# Nanobody design against the damage-inducible protein DinB

The starting design is a 120-residue nanobody that sits against a largely helical face of bacterial DinB. All structures and binding effects described here come from computation rather than measurement.

Target sequence: MTTIENQIIETWFINHRTNLMLINSLTEEALNYTTSKRGGGTIGHQLAHIYNVRYWKLEKYDKSLIADLTTITAKDIKTISMLSDCHKVSAELIGKILGDGIKKNGEIKGFKRGVVPLLGYFISHEGHHRGNILLTLKNCGFKIPDELKYGIWEWNKI

Starting nanobody: QVQLQESGGGLVQAGGSLRLSCAASGSNFSIYTVGWYRQAPGKQRELVAHSDIVGRTEYADSVKGRFTISRDNAKNTVYLQMNSLKPEDTAVYYCNANRLRTGGRTLDYWGQGTQVTVSS

The predicted pose of the binder on its target:
Amino acid sequence: MTTIENQIIETWFINHRTNLMLINSLTEEALNYTTSKRGGGTIGHQLAHIYNVRYWKLEKYDKSLIADLTTITAKDIKTISMLSDCHKVSAELIGKILGDGIKKNGEIKGFKRGVVPLLGYFISHEGHHRGNILLTLKNCGFKIPDELKYGIWEWNKI
Amino acid sequence: QVQLQESGGGLVQAGGSLRLSCAASGSNFSIYTVGWYRQAPGKQRELVAHSDIVGRTEYADSVKGRFTISRDNAKNTVYLQMNSLKPEDTAVYYCNANRLRTGGRTLDYWGQGTQVTVSS
Repeated sequence: MTTIENQIIETWFINHRTNLMLINSLTEEALNYTTSKRGGGTIGHQLAHIYNVRYWKLEKYDKSLIADLTTITAKDIKTISMLSDCHKVSAELIGKILGDGIKKNGEIKGFKRGVVPLLGYFISHEGHHRGNILLTLKNCGFKIPDELKYGIWEWNKI
Repeated sequence: QVQLQESGGGLVQAGGSLRLSCAASGSNFSIYTVGWYRQAPGKQRELVAHSDIVGRTEYADSVKGRFTISRDNAKNTVYLQMNSLKPEDTAVYYCNANRLRTGGRTLDYWGQGTQVTVSS
């Protein structure tokens, strides 16, 4: 792969690792934190949703890639470890389809604009939820470690 | 289920070259991390090289610059090109295919191994 092609793939995995930094900083209790009066939109729900969006894009691309996976419903959210595993598995598969698209001059089945816009879509979507989660942690009194607060911006080191 | 079969081992003089092949049958090989491990007599099995599903490679320090892993997903085959062989490269070489599953478990498949012997 060329330098730019490697940068596309590494950009995806840097974004993914910022999510893992967040997930690994949580307590199990924090999965239930929310700013909603009705109790929806918890940190666990948002982490599951990040994964589910990856799952649905993979499904449109090639169902065989996710044959042994399933989406996460609200009742399925039990542990940080379970969410972390789903994020890791889905991140590898997204990396694969971006790599496949690079080999096909940027074409990706199920996403007309191609590899770079799909990468941008995931980064934008997951950054949106990461920001909401960090705000929810702050509003619920969770002490955000400096390693997380500042470290997710250290893209030369992640 | 993935089944792996190594080939290409043998006896070679120091400074020589060998190319190992690992043919895979069964599941879609392209979604596995694939690699080569080796085990010398009386030693633990150690990583030699691996290639992840996006084609990124990693090498043990002892073989970096001398060995090259490559994969051909269309042929379900992984290769190890071994150049500048040394007597300390003498070992049984194993092909491995693995992938992470949800629930923290790894699907993990091994070949039977092929002997590489490097004479001085």

Residues are numbered sequentially along each chain, not by an antibody scheme. In CDR1, Ile31 rests against the target's Lys96. In CDR2, Ile53 and Val54 cover a patch formed by the target's Phe13, Glu92, Leu93, Gly95 and Lys96, while Arg56 pairs with its Glu10. CDR3 follows the helix carrying the target's Asp85 to Val89 and extends Arg99 to Asp68 in a target loop.

Each mutant is made from, and compared with, the baseline, the best design up to that point.

## 1. Val54 to Asp

Val54, in CDR2, lies against the target's Phe13 and Gly95. Changing it to Asp greatly decreases the predicted affinity, and the starting design remains the baseline. The mutant has no reliable pose. A carboxylate is probably costly here when nothing is added to offset its charge.

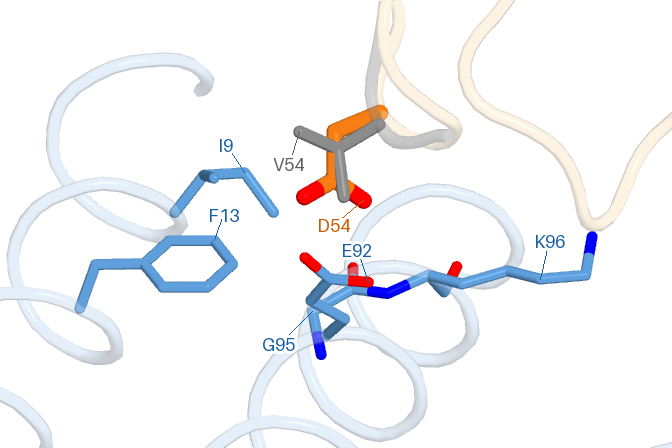
Val54 to Asp, overlaid on the earlier pose near Phe13 and Gly95, with the old side chain gray, the new one orange and target residues blue. Each close-up shows one of several predicted models, with close polar atoms joined by dashes; a bond that most other predictions lack is treated as absent in the text.

## 2. Thr102 to Met

Thr102, in CDR3, touches the target's Cys86. Set against the baseline, the Met mutant is predicted to bind better, and it becomes the new baseline. Met102 reaches the target's Tyr51 and Leu69, suggesting that a long, flexible, nonpolar side chain finds hydrophobic surface beyond threonine's reach. Elsewhere, Val54 loses contact with the target's Phe13, and Arg56 is no longer close to the like charge of the target's Arg17.

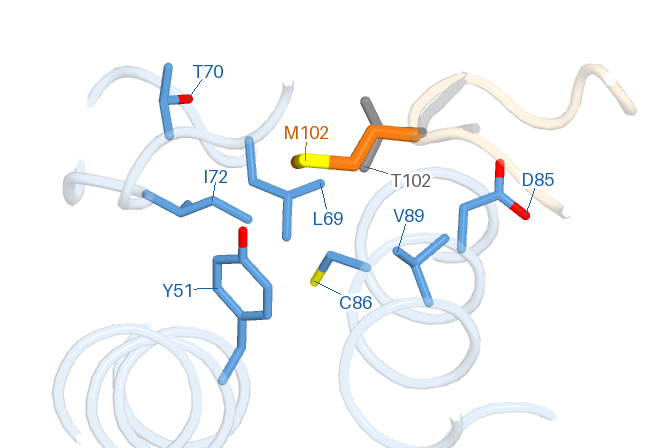
Thr102 to Met, with the target's Tyr51, Leu69 and Cys86.

## 3. Met102 to Ala

Alanine trims the side chain that meets the target's Tyr51 and Leu69 to a methyl group. Modelled engagement of the target weakens, so Met stays. Ala102 only grazes the target's Leu69, Cys86 and Val89, and is probably too short to fill the space.

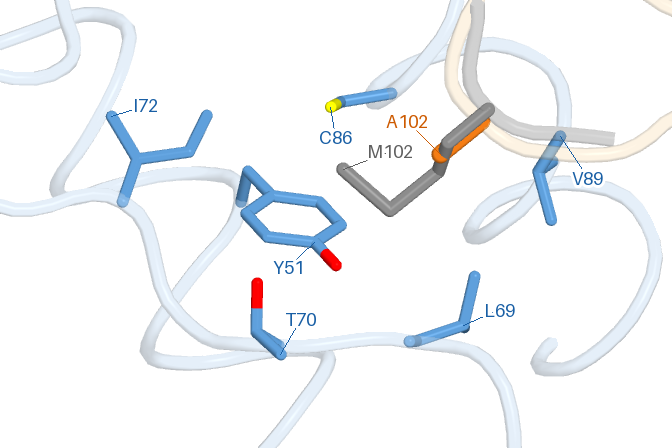
Met102 to Ala, with the target's Tyr51, Leu69, Cys86 and Val89.

## 4. Ile53 to Trp

Ile53, in CDR2, nestles against the target's Glu92, Leu93 and Lys96. With Trp in its place, affinity is expected to be much lower, and Ile is kept. No convincing complex emerges. The rigid indole may be too large for a position so close to the helix.

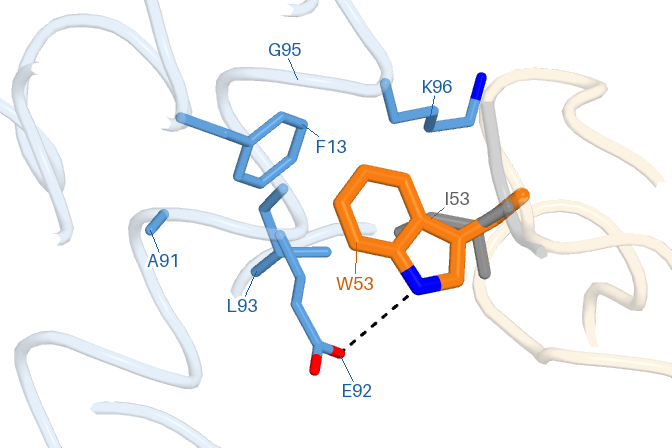
Ile53 to Trp, with the target's Glu92, Leu93 and Lys96.

## 5. Met102 to Trp

This mutation puts a broad aromatic ring where Met102 meets the target's Tyr51 and Leu69. It decreases the predicted affinity and is dropped. Trp102 contacts the target's Leu69, Met82 and Cys86 but misses Tyr51, while Val54 picks up the target's Phe13 and Lys96. Shape and reach seem to matter more at 102 than bulk.

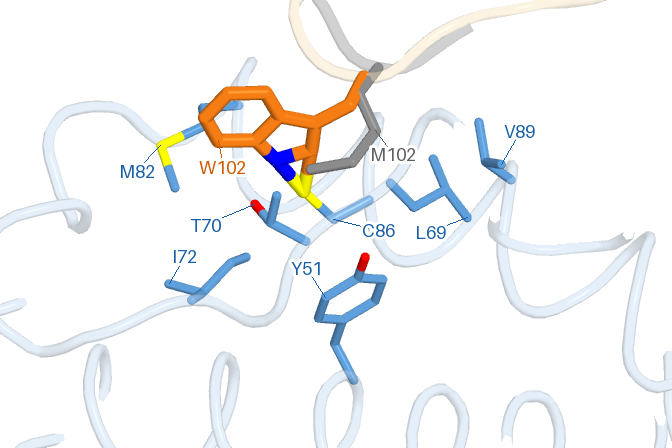
Met102 to Trp, with the target's Tyr51, Leu69, Met82 and Cys86.

## 6. Leu100 to Glu

Leu100, in CDR3, leans on the target's Lys88 and Val89. The Glu mutant's computed binding is far inferior to the baseline's, so Leu remains. Its placement is uncertain. Although Glu could in principle pair with the lysine, the position probably needs nonpolar contact with the valine and the lysine's hydrocarbon stem.

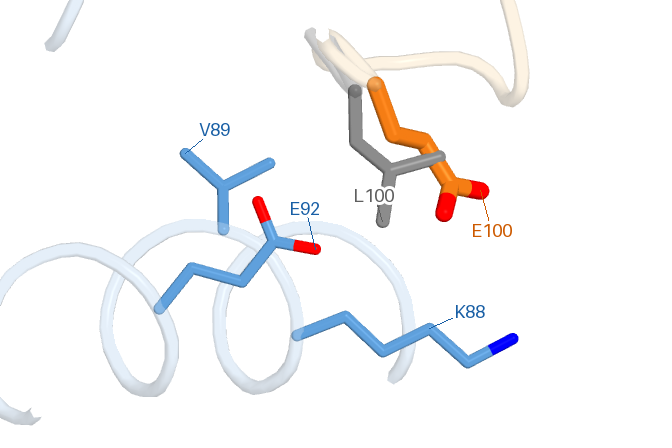
Leu100 to Glu, with the target's Lys88, Val89 and Glu92.

## 7. Arg56 to His, Met102 to Ser, Gly104 to Asn

Arg56 pairs with the target's Glu10 and touches its Ile9 and Phe13. Met102 meets the target's Tyr51 and Leu69, and the Gly104 backbone hydrogen-bonds to its Asp85. Predicted engagement falls sharply with these mutations, and none is kept. No dependable pose is found. Losing either the salt bridge or the hydrophobic reach could be responsible, but the effects cannot be separated.

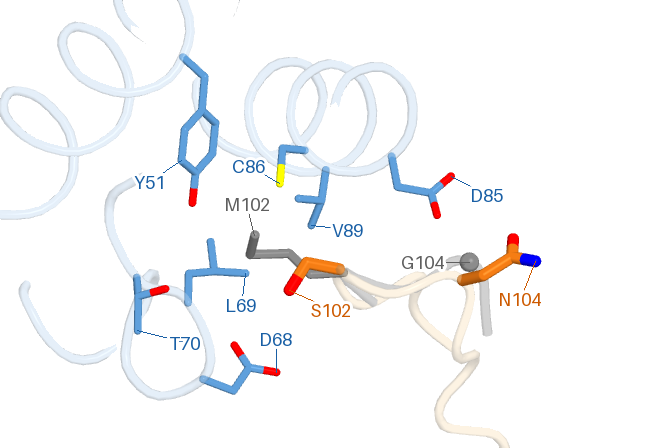
Met102 to Ser and Gly104 to Asn, with the target's Tyr51, Leu69 and Asp85.

## 8. Asn28 to Ser, Val54 to Asn, Met102 to Leu

Asn28, in CDR1, has no lasting target contact. Val54 touches the target's Ile9 and Gly95, and Met102 its Tyr51 and Leu69. Once these mutations are in, affinity is expected to be far lower, so the baseline stands. The mutant cannot be placed reliably. A polar amide at 54 or a shorter, branched chain at 102 might fit poorly, though neither is tested alone.

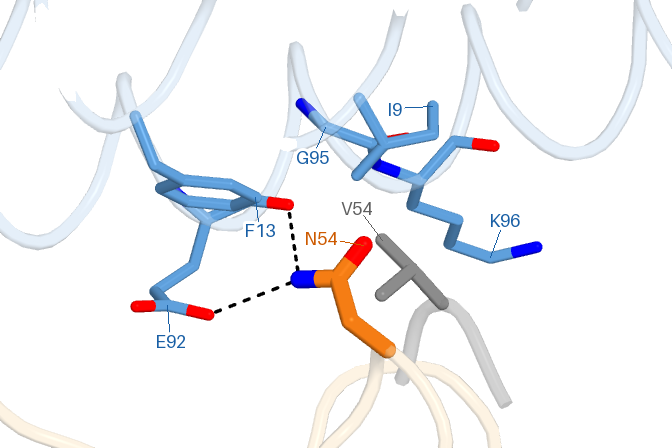
Val54 to Asn, with the target's Ile9, Phe13 and Gly95.

## 9. Ile53 to Tyr, Arg99 to Asn, Gly104 to Tyr

Ile53 sits against the target's Glu92, Leu93 and Lys96, Arg99 pairs with its Asp68, and Gly104 bonds to its Asp85. The combination greatly decreases the predicted affinity and is discarded. The pose is unresolved. Crowding at 53 would agree with the Trp result, but the removed charge at 99 or the added ring at 104 could also contribute.

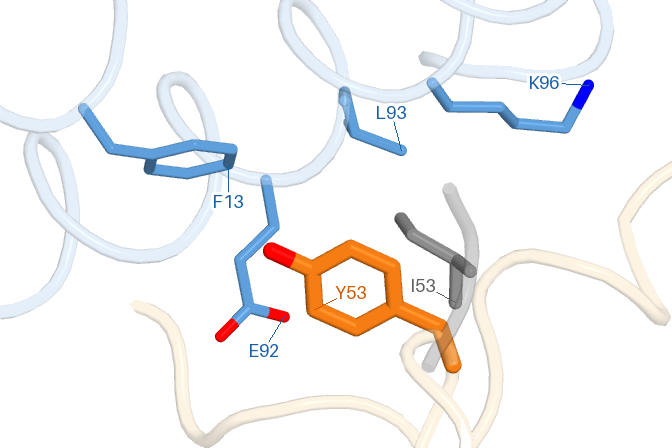
Ile53 to Tyr, with the target's Glu92, Leu93 and Lys96.

## 10. Gly103 to Phe

Gly103, in CDR3, only brushes the target's Asp85. The Phe mutant's modelled binding is superior, and it becomes the baseline. The ring lies against the target's Met82, Met102 adds a contact with the target's Thr70, and Val54 regains the target's Phe13. Phenylalanine probably covers nonpolar surface that glycine leaves exposed.

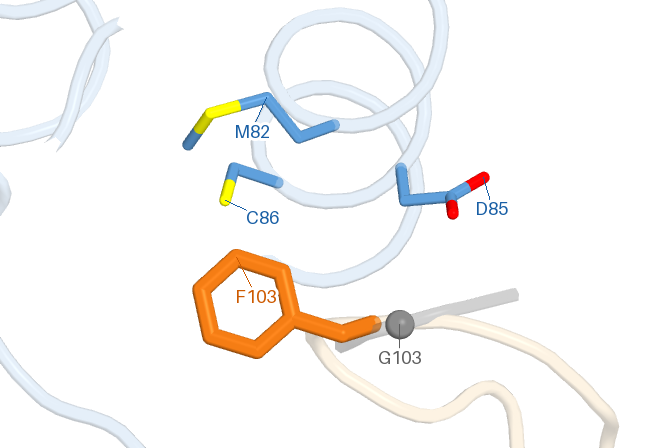
Gly103 to Phe, with the target's Met82, Asp85 and Cys86.

## 11. Thr33 to Val, Val34 to Leu, Val54 to Asp

Thr33 and Val34, in CDR1, make no persistent target contact, while Val54 touches the target's Ile9, Phe13 and Gly95. Computed engagement drops steeply, and the mutant is set aside. It has no trustworthy pose. Both CDR1 substitutions are uncharged, so the new carboxylate may again be left unbalanced.

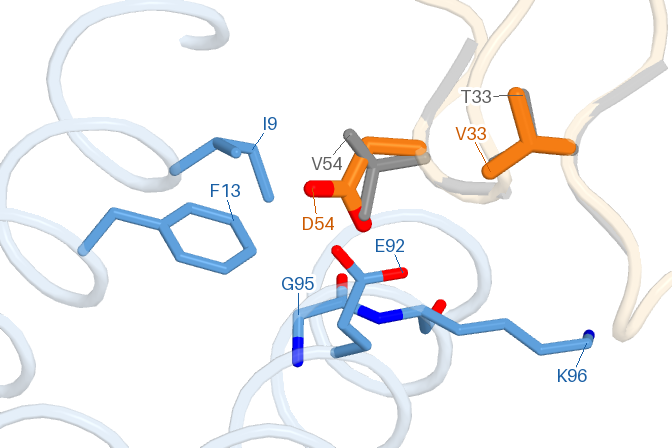
Val54 to Asp and Thr33 to Val, overlaid on the earlier pose, with the target's Ile9, Phe13 and Gly95.

## 12. Thr33 to Asn, Val54 to Asp, Met102 to Pro

Thr33 makes no regular contact, and Val54 meets the target's Ile9, Phe13 and Gly95. In this baseline, Met102 spans the target's Tyr51, Leu69, Thr70, Ile72 and Cys86. With these mutations, affinity is predicted to be much lower, and none carries forward. No clear binding mode appears. Besides the added charge at 54, proline gives up methionine's reach and may distort CDR3.

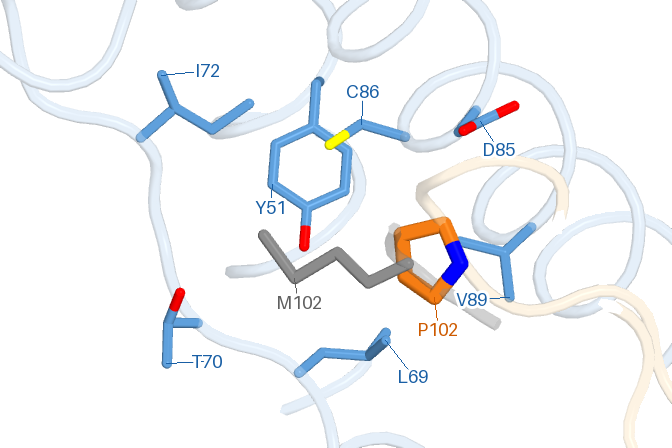
Met102 to Pro, overlaid on the earlier pose, with the target's Tyr51, Leu69, Thr70, Ile72 and Cys86.

## 13. Asp52 to Arg

Asp52, in CDR2, has no consistent contact with the target. Reversing its charge greatly decreases the predicted affinity, leaving the baseline unchanged. Arg52 does form a salt bridge with the target's Glu92, and Leu100 gains contact with the target's Asp85, so the contacts do not explain the loss.

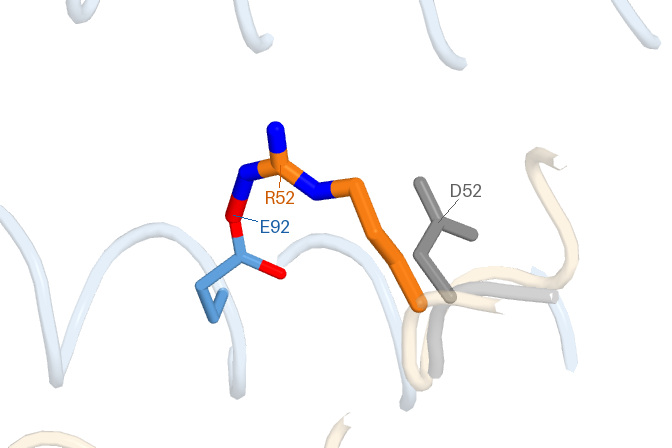
Asp52 to Arg, with the target's Glu92.

## 14. Val54 to Asp

This mutation is now made alone in the baseline carrying Met102 and Phe103, where Val54 touches the target's Ile9, Phe13 and Gly95. Predicted binding is far inferior, and Val stays. Again the pose is uncertain. The CDR3 gains apparently do not cover the cost of an uncompensated carboxylate in CDR2.

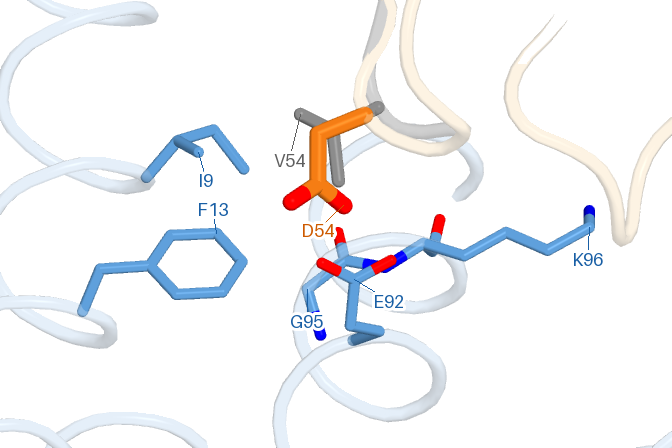
Val54 to Asp, overlaid on the earlier pose, with the target's Ile9, Phe13, Glu92 and Gly95.

## 15. Ile31 to Val, Arg56 to Lys, Arg99 to Val

Ile31 rests on the target's Leu93 and Lys96. Arg56 pairs with the target's Glu10 and touches its Phe13, and Arg99 pairs with its Asp68. Modelled engagement weakens greatly, so the mutations are dropped. The mutant finds no secure placement. Val99 cannot form a salt bridge and Lys56 lacks arginine's flat guanidinium group, but no single cause can be assigned.

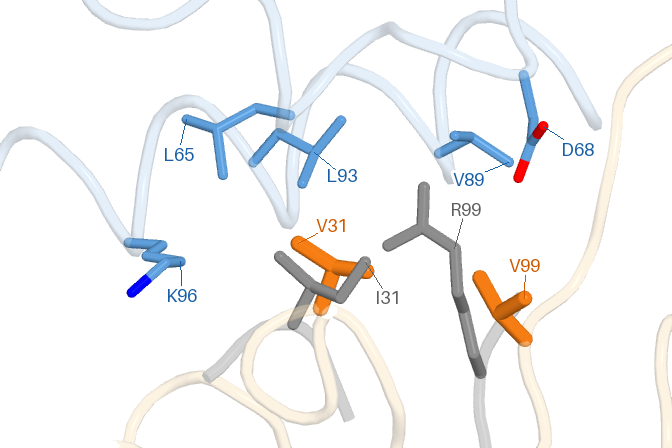
Ile31 to Val and Arg99 to Val, with the target's Asp68, Leu93 and Lys96.

## 16. Ser30 to Lys, Ile31 to Leu, Met102 to Val

In CDR1, Ser30 skims the target's Lys96, and Ile31 contacts its Leu93 and Lys96. Met102 fills the site around the target's Tyr51 and Leu69. With the mutations in place, expected affinity is lower, and the baseline holds. Lys30 pairs with the target's Asp62 and touches its Lys96, Leu31 shifts to the target's Leu65, and Val102 keeps only the target's Cys86. The lost contacts may outweigh the new salt bridge.

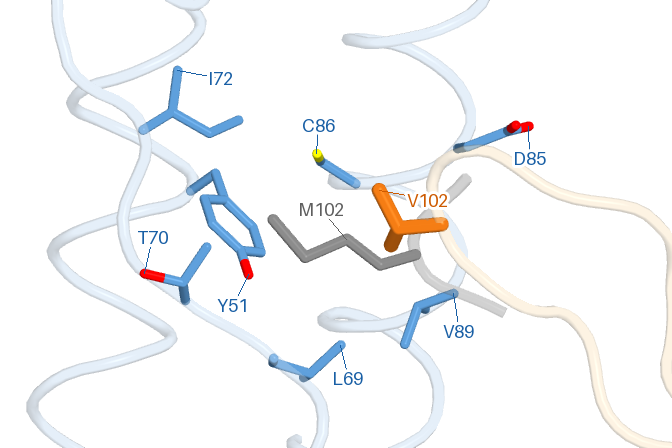
Met102 to Val, with the target's Tyr51, Leu69, Ile72 and Cys86.

## 17. Val34 to Leu, Asp52 to Arg, Val54 to Asp

Val34 and Asp52 have no stable target contacts, while Val54 meets the target's Ile9, Phe13 and Gly95. Together, these mutations greatly increase the predicted affinity, and the mutant becomes the baseline.

Arg52 pairs with the target's Glu92, Asp54 lies against the target's Ile9 and Gly95, and Leu34 still makes no regular contact. Arg56 also gains the target's Ile9, and Arg101 forms a salt bridge with its Asp68.

Arg52 and Asp54 each sharply lower predicted binding alone, so the gain depends on combination. One possibility is charge balance: Arg52 removes an acid near position 54, while Asp54 tempers a loop now carrying both Arg52 and Arg56. Leu34 may help shape the loops, and the pair is not tested without it.

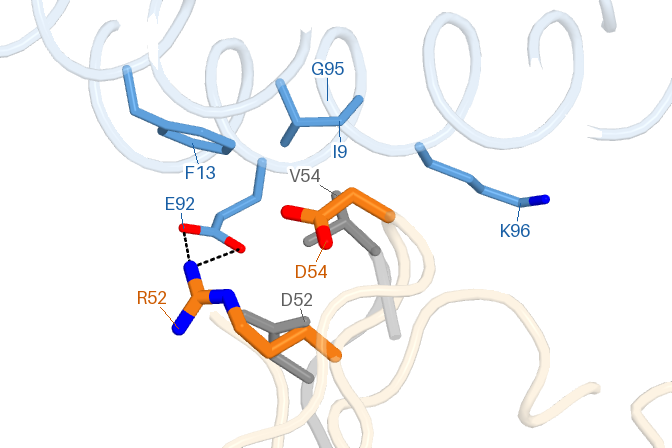
Val54 to Asp and Asp52 to Arg, with the target's Ile9, Phe13, Glu92 and Gly95.

## The best design

Mutant 17 is the best overall, with a confidently modelled interface and far stronger predicted binding than the start. It carries Val34 to Leu, Asp52 to Arg, Val54 to Asp, Thr102 to Met and Gly103 to Phe.

Final nanobody: QVQLQESGGGLVQAGGSLRLSCAASGSNFSIYTLGWYRQAPGKQRELVAHSRIDGRTEYADSVKGRFTISRDNAKNTVYLQMNSLKPEDTAVYYCNANRLRMFGRTLDYWGQGTQVTVSS

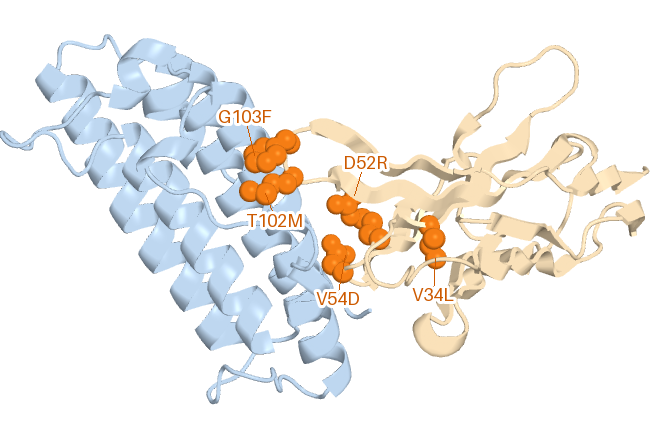
The final complex, with the target pale blue, the binder pale orange and side chains that differ from the start as orange spheres.

## What DinB wants from a binder

The predictions favor nonpolar CDR3 side chains of the right shape: flexible Met102 reaching the target's Tyr51, Leu69, Thr70 and Ile72, aromatic Phe103 on its Ile72 and Met82, and Leu100 on its Lys88 and Val89. Ile31 and Ile53 supply compact aliphatic contact with the target's Leu93 and Lys96.

Around these, the favored design matches target acids with arginines: Arg56 to Glu10, Arg52 to Glu92, and Arg99 and Arg101 to Asp68. It also retains the backbone hydrogen bond from Gly104 to the target's Asp85.

The predictions disfavor large aromatics at 53, an acid at 100, and very short or very bulky residues at 102. They favor Arg52 and Asp54 only together, alongside Leu34, so neither should be introduced alone.